# Side-chain replacements in a nanobody against a putative tRNA methyltransferase

The target was a putative tRNA (cytidine(34)-2'-O)-methyltransferase, possibly a single domain of it. The site spanned helices, loops and part of a strand, mixing charged and hydrophobic side chains.

Target sequence: MLNIVLVEPEIPNNTGNIGRLCVGTESRLHLIRPFGFLIDDKNLKRSGLDYWVHLDVTEYENVDEWIKNIPDLSRVFLTSSHAEKSYLEIVFQDDDWLVFGKESVGLGKDVLDRFENHLTIPMSKLIRSFNIANSVAFVVGEAKRQITLKK

Starting nanobody (VHH) sequence: EVQLVESGGGVVQPGGSLRLSCAASGFTFSDANMYWYRQAAGIERELIASILRTGSTNYVDSVKGRFTISRDNSENTMYLQMNSLRAEDTGLYYCTARQLYFDSSGKIRTDRYWGQGTLVTVSS

A model of the two together, with the target as the first chain:
């Protein structure tokens, strides 16, 4: 199973859509506070209501509390438009940690500096970012493709 | 030129205390995450304590409660207060710095610097 991490997510619909993706891909969801919404927000519930009972989700007060649960920091991959290496260049494994930043500004320097592996999602020069739910789908789709082919 | 100079090592009896210092120059100290590593004879270096640019600290279990890491950004110096020293604390103690920045093209770069180490010997 993959571990999907949202750092300080701001938009409840995106988190709800990613929760659905996690249920459908049998992935664990990790949410790091603060959130830009209440966990019982109706937009979050509307996006994920039918399947939230099936979601393996964990909440953390901050990045420091989350990191305590990671057995191998070398298997944590942070997405950033500042990264040089594409997610397409990575050999993914079960139990990998795939980390996504907040919608407004992505992952900050303090979070990026905690880990060695930073990945970009290739895009044309006409845009600066994808919607976070789409970014999660791109990286999880490639990781699941690789893991499935190994089995 | 980046320099990390450790000091404060020496010989001490079990139960004693030492305070290590790491003086830094040649980079923006306040922007760096700082670490203490320890190396016993015949063993790989191990991370024992960290203090981030934010002030957040972390320790491995074997030193927790006995060692205290701190930093003084105005003096560009990191410290390790070592109390209740044990024979297994004997080793070479390294100061390290890790600094993440965005280069002129906007890409992530990470620099790592190491000191030469200061020897701590705990013996009766």
């Amino acid at each position: 199973m993959l571990n999907i991490v949202l750092v300080e997510p701001e938009i409840p619909n995106n988190t709800g859509n990613i929760g659905r993706l996690c249920v459908g891909t049998e992935s664990r969801l990790h949410l790091i506070r603060p959130f830009g919404f209440l966990i019982d927000d109706k937009n979050l519930k509307r996006s994920g209501l039918d399947y939230w009972v099936h979601l393996d989700v964990t909440e953390y007060e901050n990045v420091d509390e989350w990191i305590k649960n990671i057995p191998d920091l070398s298997r944590v991959f942070l997405t950033s438009s500042h990264a040089e290496k594409s997610y397409l260049e990575i050999v993914f494994q079960d139990d990998d940690w795939l980390v996504f930043g907040k919608e407004s500004v992505g992952l900050g320097k303090d979070v990026l500096d905690r880990f060695e592996n930073h990945l970009t999602i290739p895009m044309s020069k006409l845009i600066r970012s994808f919607n976070i739910a789409n970014s999660v789908a791109f990286v999880v789709g490639e990781a699941k493709r690789q893991i499935t082919l190994k089995k | 030129e980046v320099q990390l100079v450790e000091s404060g090592g020496g010989v001490v009896q079990p139960g004693g205390s030492l305070r290590l210092s790491c003086a830094a120059s040649g980079f923006t100290f306040s922007d760096a995450n700082m670490y203490w590593y320890r190396q016993a004879a015949g063993i790989e270096r191990e991370l024992i304590a960290s203090i981030l640019r934010t002030g957040s600290t972390n320790y491995v279990d074997s030193v927790k409660g006995r060692f205290t890491i701190s930093r003084d950004n105005s003096e560009n110096t990191m410290y390790l207060q070592m109390n209740s020293l044990r024979a297994e604390d004997t080793g070479l103690y390294y100061c390290t710095a890790r600094q993440l920045y965005f280069d002129s093209s906007g890409k992530i770069r990470t620099d790592r610097y190491w000191g030469q180490g200061t020897l701590v010997t705990v013996s009766s």

All structures and binding outcomes were computed predictions, and none was tested experimentally. Residues are numbered sequentially along each chain, not by an antibody scheme. Each trial modified the working design, meaning the best design so far, and was compared with it.

## Trial 1: p.Arg98Tyr + p.Gly106Asn

In the binder's CDR3, Arg98 formed salt bridges with target Asp113 and Glu116 and hydrogen-bonded to the backbone of Asp113 and Phe115. Binder Gly106 made a backbone hydrogen bond to target His82. The takeaway for this pair was that predicted binding deteriorated sharply, and both replacements were discarded.

No reliable pose emerged. Removing a positive charge from an acidic patch was a plausible cause, but this trial could not separate the two replacements.

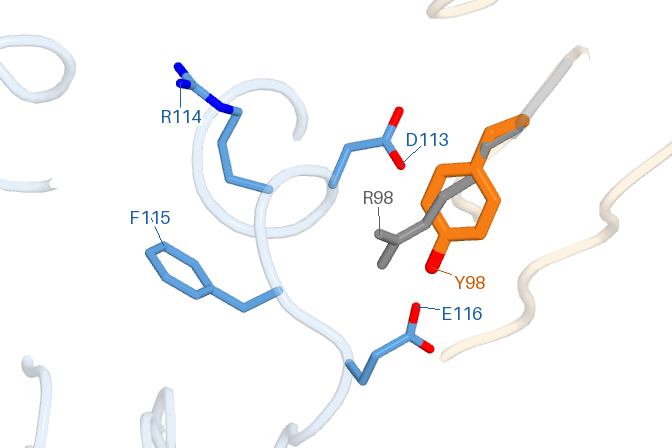
The p.Arg98Tyr replacement laid onto the earlier pose, with the old side chain gray, the new one orange, and target Asp113, Arg114, Phe115 and Glu116 blue. The close-ups each come from a single predicted structure, whose polar contacts are dashed; the text goes by what most predictions agree on, which may be fewer bonds.

## Trial 2: p.Leu52Phe + p.Thr54His

In CDR2, binder Leu52 rested against target Arg114, while binder Thr54 only grazed target Asp110. With both replacements in place, the target was predicted to be engaged better, and the variant became the working design.

Phe52 contacted target Ile67 as well as Arg114, whereas His54 only brushed Asp110 and Arg114. The larger aromatic ring may have covered more nonpolar surface, although neither replacement was tested alone and contacts elsewhere also shifted.

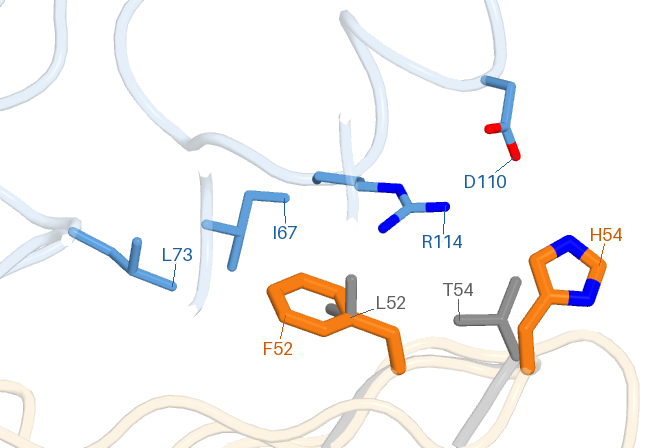
The p.Leu52Phe + p.Thr54His pair, with the old binder laid onto the new pose, near target Ile67, Leu73, Asp110 and Arg114.

## Trial 3: p.Tyr59Ile

Binder Tyr59, in CDR2, made marginal contact with target Ile70 and Pro71. The modelled outcome of p.Tyr59Ile was a less stable complex, so tyrosine stayed.

Ile59 had no consistent target contact, and binder Phe102 lost its packing against target Leu112. The slight local contacts did not readily explain the decline.

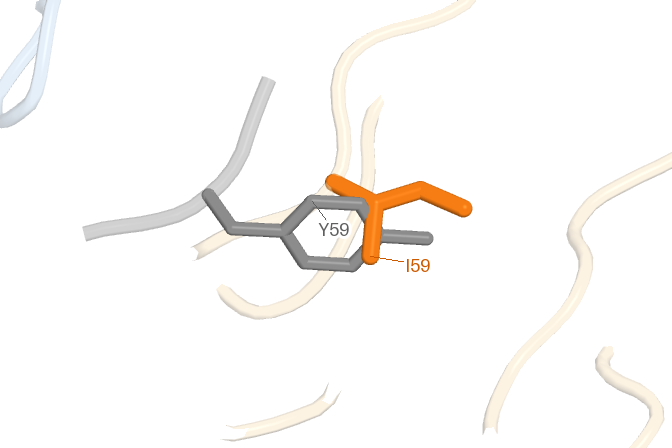
The p.Tyr59Ile replacement, with no target residue close enough to be drawn.

## Trial 4: p.Arg53Tyr

Binder Arg53, in CDR2, formed salt bridges with target Asp110 and Asp113. For the p.Arg53Tyr variant, predicted affinity fell far below that of the working design, and arginine was retained.

The variant could not be placed on the target with confidence. A neutral tyrosine probably could not substitute for a flexible, positive side chain beside two carboxylates.

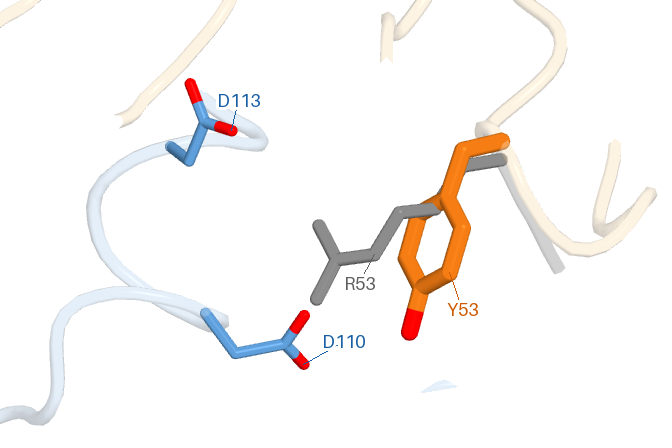
The p.Arg53Tyr variant laid onto the earlier pose, beside target Asp110 and Asp113.

## Trial 5: p.Asn58Tyr

Binder Asn58, in CDR2, hydrogen-bonded to the backbone of target Ile67 and Ile70 and lay against Leu73. In the computational screen, p.Asn58Tyr was predicted to strengthen binding, and it was carried forward.

Tyr58 packed against both target Ile67 and Leu73 and hydrogen-bonded to the backbone of Ile70 and Pro71. Tyrosine likely suited this patch because its ring could cover hydrophobic side chains while its hydroxyl reached the loop backbone.

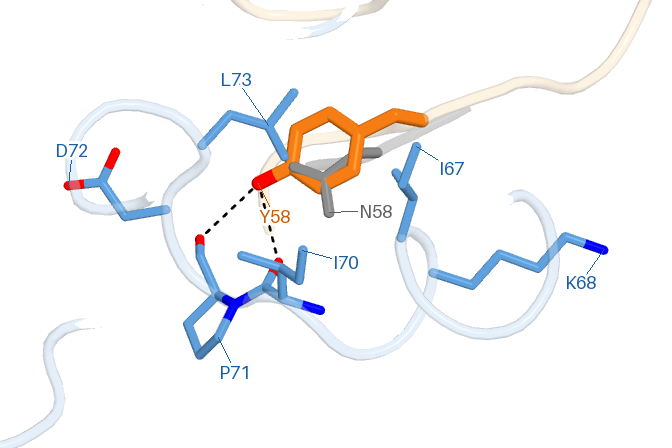
The p.Asn58Tyr replacement among target Ile67, Ile70, Pro71 and Leu73.

## Trial 6: p.Ile108Arg

Binder Ile108, in CDR3, shared a backbone-to-backbone hydrogen bond with target His82 and nestled against His82, Leu112 and His118. The takeaway for p.Ile108Arg was a severe deterioration in predicted binding, and it was dropped.

No dependable pose was obtained. A long, charged side chain presumably matched neither the shape nor the chemistry of the surface that isoleucine had covered.

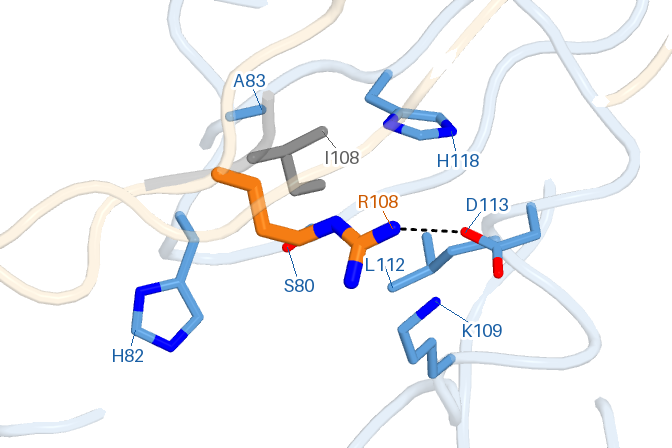
The p.Ile108Arg replacement near target His82, Ala83, Leu112 and His118.

## Trial 7: p.Gly106Asn

Binder Gly106 reached target His82 through a backbone hydrogen bond alone. With p.Gly106Asn in place, modelled engagement was better than with the working design, and the replacement was kept.

Asn106 preserved the backbone bond and added a side-chain hydrogen bond to His82, the likely source of the gain. This pointed to p.Arg98Tyr as the damaging replacement in trial 1, although the surrounding sequence had since changed.

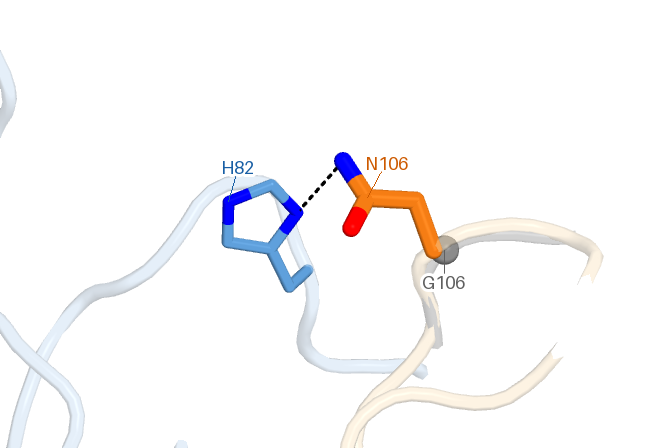
The p.Gly106Asn replacement beside target His82.

## Trial 8: p.Asn106Asp

Binder Asn106 held target His82 through both backbone and side chain. The computed outcome of p.Asn106Asp was a complex of about the same stability, so asparagine remained.

Asp106 made both hydrogen bonds as well. A short hydrogen-bonding side chain appeared to suffice, whether neutral or negative.

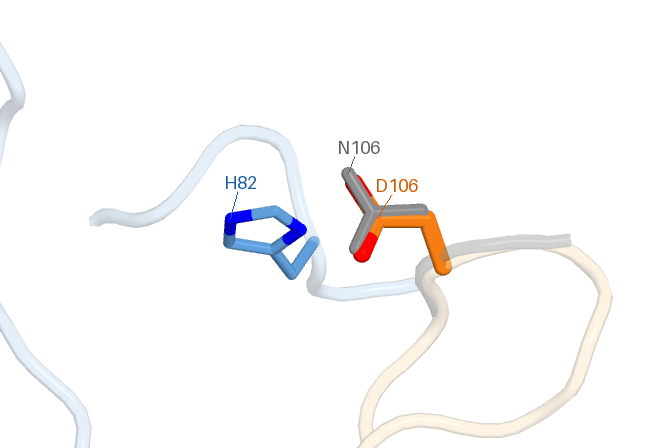
The p.Asn106Asp replacement beside target His82.

## Trial 9: p.Tyr58Asn

Binder Tyr58 covered target Ile67 and Leu73 and bonded to the backbone of Ile70 and Pro71. For the p.Tyr58Asn variant, predicted affinity fell steeply, and tyrosine was retained.

Asn58 resumed its bonds to the backbone of target Ile67 and Ile70 and still touched Leu73, but no longer packed against Ile67. Binder His54 also lost a hydrogen bond that it had by then formed with target Asp110. Together with trial 5, this suggested that polar bonds could not make up for the ring's hydrophobic coverage.

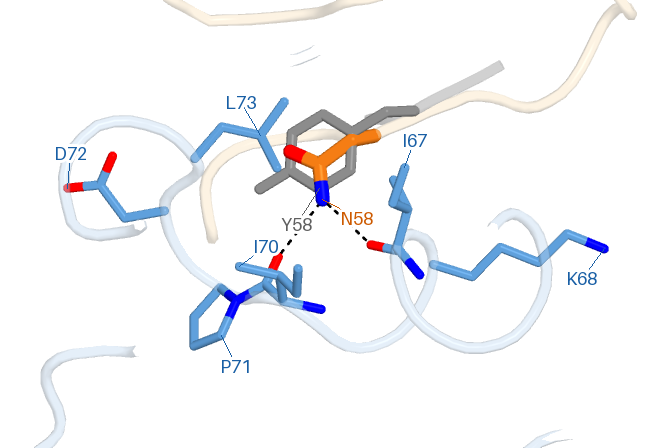
The p.Tyr58Asn replacement among target Ile67, Ile70, Pro71 and Leu73.

## Trial 10: p.Leu100Tyr

Binder Leu100, in CDR3, made a backbone hydrogen bond to target Lys109 and sat against Leu112 and Asp113. In the screen, p.Leu100Tyr was predicted to weaken binding greatly, and it was rejected.

The variant had no trustworthy pose. The space may have been closely fitted to leucine, leaving no room for a longer, rigid side chain.

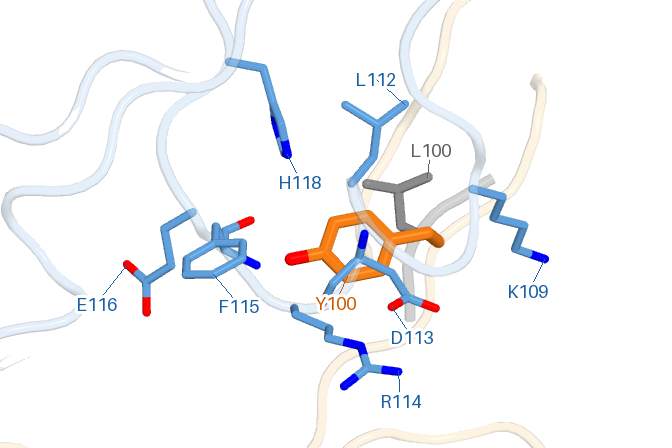
The p.Leu100Tyr variant laid onto the earlier pose, near target Lys109, Leu112, Asp113 and His118.

## Trial 11: p.Arg112Tyr

Binder Arg112, in CDR3, formed a salt bridge with target Glu116. The takeaway for p.Arg112Tyr was that predicted binding held roughly steady, and the working design was unchanged.

Tyr112 hydrogen-bonded to Glu116. Binder Arg98 gained a salt bridge to that glutamate while losing its bonds to the backbone of target Asp113 and Phe115. These exchanges may have balanced out.

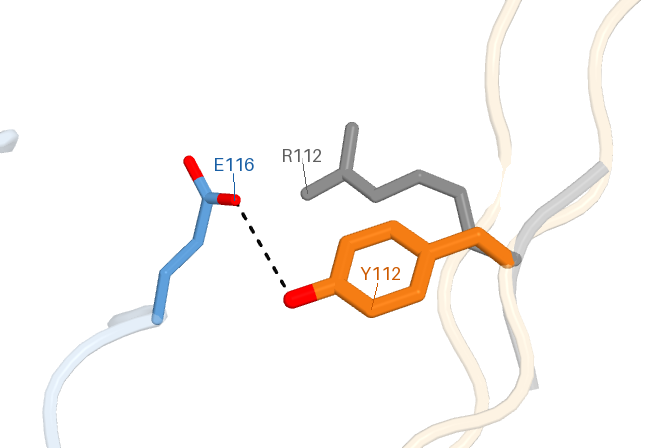
The p.Arg112Tyr replacement beside target Glu116.

## Trial 12: p.Ser56Gly

Binder Ser56, in CDR2, hydrogen-bonded to target Asp64 and Arg114 and also packed against Asp64. With p.Ser56Gly in place, the target was predicted to be engaged about as well as before, and serine stayed.

Gly56 scarcely reached Asp64. The lost bonds perhaps contributed little, as often happens where water competes for polar groups.

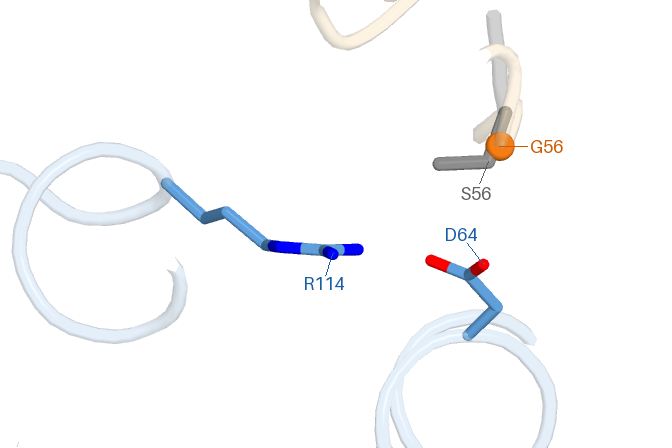
The p.Ser56Gly replacement near target Asp64 and Arg114.

## Trial 13: p.Ile108Leu

Binder Ile108 still lay against target His82, Leu112 and His118, with its backbone bonded to that of His82. The modelled outcome of p.Ile108Leu was a strongly destabilized complex, so isoleucine was kept.

Leu108 retained those contacts and added target Ala83, but binder Phe102 lost its packing against target Leu112, as did binder Lys107 against target His82. Moving the side-chain branch may have disturbed the surrounding loop, although the contacts explained the size of the loss only partly.

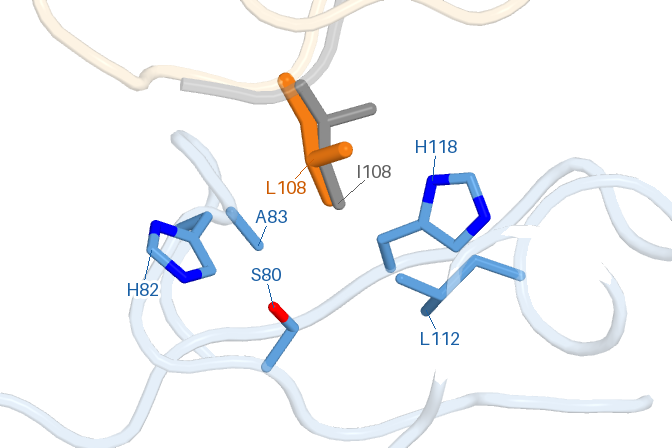
The p.Ile108Leu replacement near target His82, Ala83, Leu112 and His118.

## Trial 14: p.Asn33Thr

Binder Asn33, in CDR1, hydrogen-bonded to both the backbone and the side chain of target Asp113. For the p.Asn33Thr variant, predicted affinity stayed about level, and asparagine remained.

Thr33 kept only the bond to the backbone. Target Lys109 gained a salt bridge with binder Asp31 and lost its packing with binder Phe102. The missing hydrogen bond was presumably either minor or compensated.

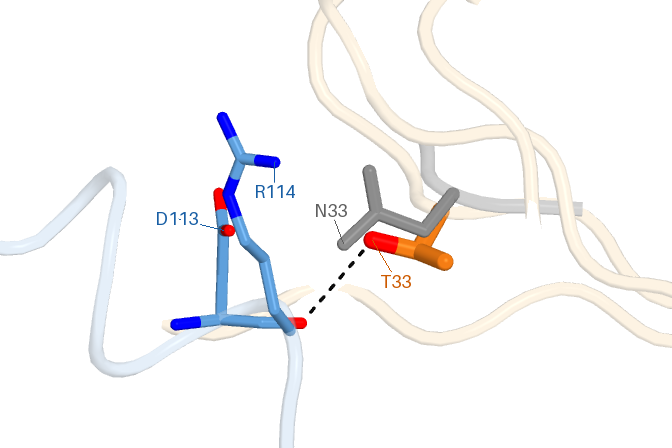
The p.Asn33Thr replacement near target Asp113 and Arg114.

## Trial 15: p.His54Asn

Binder His54, in CDR2, hydrogen-bonded to target Asp110. In the screen, p.His54Asn was predicted to strengthen binding, and it entered the working design.

Asn54 bonded to target Asp64 instead. Elsewhere, binder Arg98 gained a salt bridge with target Glu116 and lost its bond to the Phe115 backbone. The smaller amide may have found better hydrogen-bond geometry, though the more distant shifts could also have contributed.

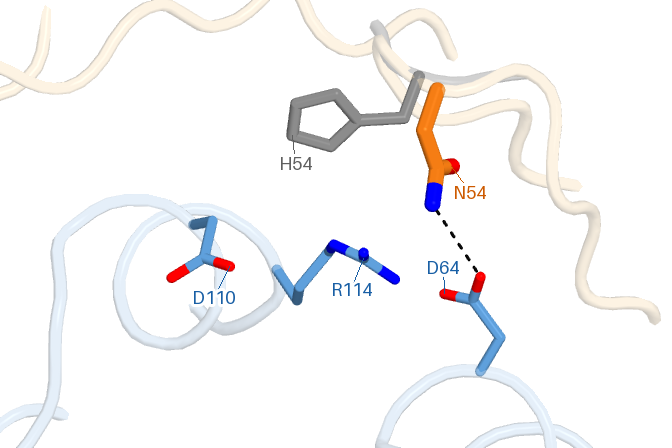
The p.His54Asn replacement near target Asp64, Asp110 and Arg114.

## Trial 16: p.Leu100Gly

Binder Leu100 still contacted target Leu112 and Asp113, with its backbone bonded to Lys109. The takeaway for p.Leu100Gly was that predicted binding deteriorated markedly, and leucine stayed.

No convincing pose was found. Glycine probably removed the packing and loosened the loop. Since tyrosine had also fared badly, the position appeared to favor a medium-sized hydrophobic side chain.

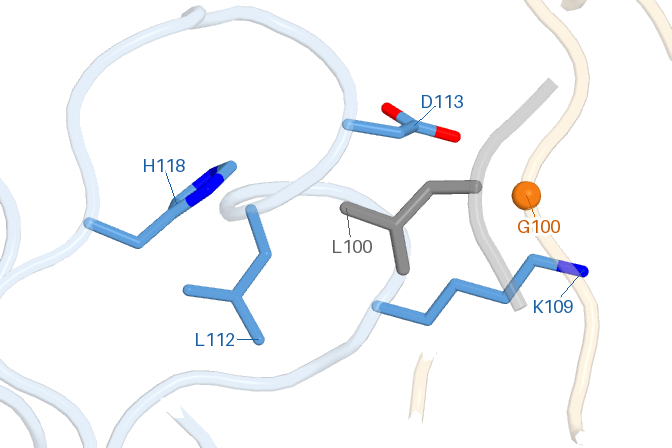
The p.Leu100Gly variant laid onto the earlier pose, near target Lys109, Leu112, Asp113 and His118.

## Final design: p.Leu52Phe + p.Thr54Asn + p.Asn58Tyr + p.Gly106Asn

The best design overall came from trial 15. Its predicted binding was far better than that of the starting nanobody, and its interface was modelled with confidence.

Final sequence: EVQLVESGGGVVQPGGSLRLSCAASGFTFSDANMYWYRQAAGIERELIASIFRNGSTYYVDSVKGRFTISRDNSENTMYLQMNSLRAEDTGLYYCTARQLYFDSSNKIRTDRYWGQGTLVTVSS

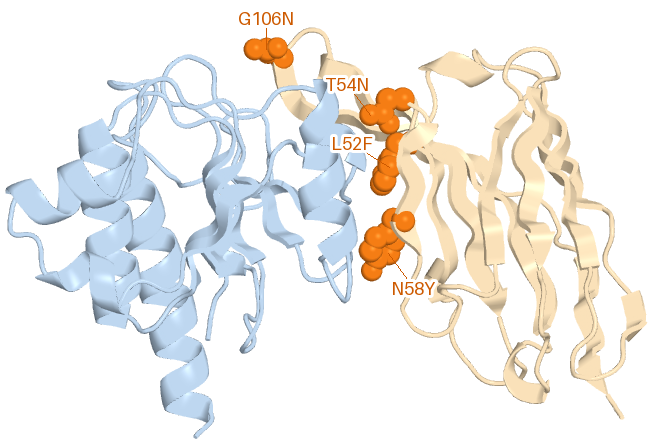
The whole final complex, with the target pale blue, the binder pale orange and the side chains that differ from the start as orange spheres.

## What this target wants from a binder

The predictions favored closely fitted hydrophobic side chains on two target patches. Around target His82, Leu112 and His118, these were binder Leu100 and Ile108, accompanied by Phe102. Around target Ile67 and Leu73, they were the aromatic Tyr58 and possibly Phe52, which was never tested alone. The acidic stretch of target Asp110, Asp113 and Glu116 favored arginine at binder position 53 and probably at 98.

Short polar side chains added predicted gains: asparagine at binder position 54, facing target Asp64, and asparagine or aspartate at 106, facing target His82. Binder positions 33, 56 and 112 each tolerated the one replacement tried.

The predictions argued against tyrosine in place of binder Arg53 and probably Arg98, against giving up the tyrosines at 58 and 59, and against a much larger or smaller residue at 100. At position 108 they disfavored both arginine and the closely related leucine, suggesting that shape mattered there as well as hydrophobicity.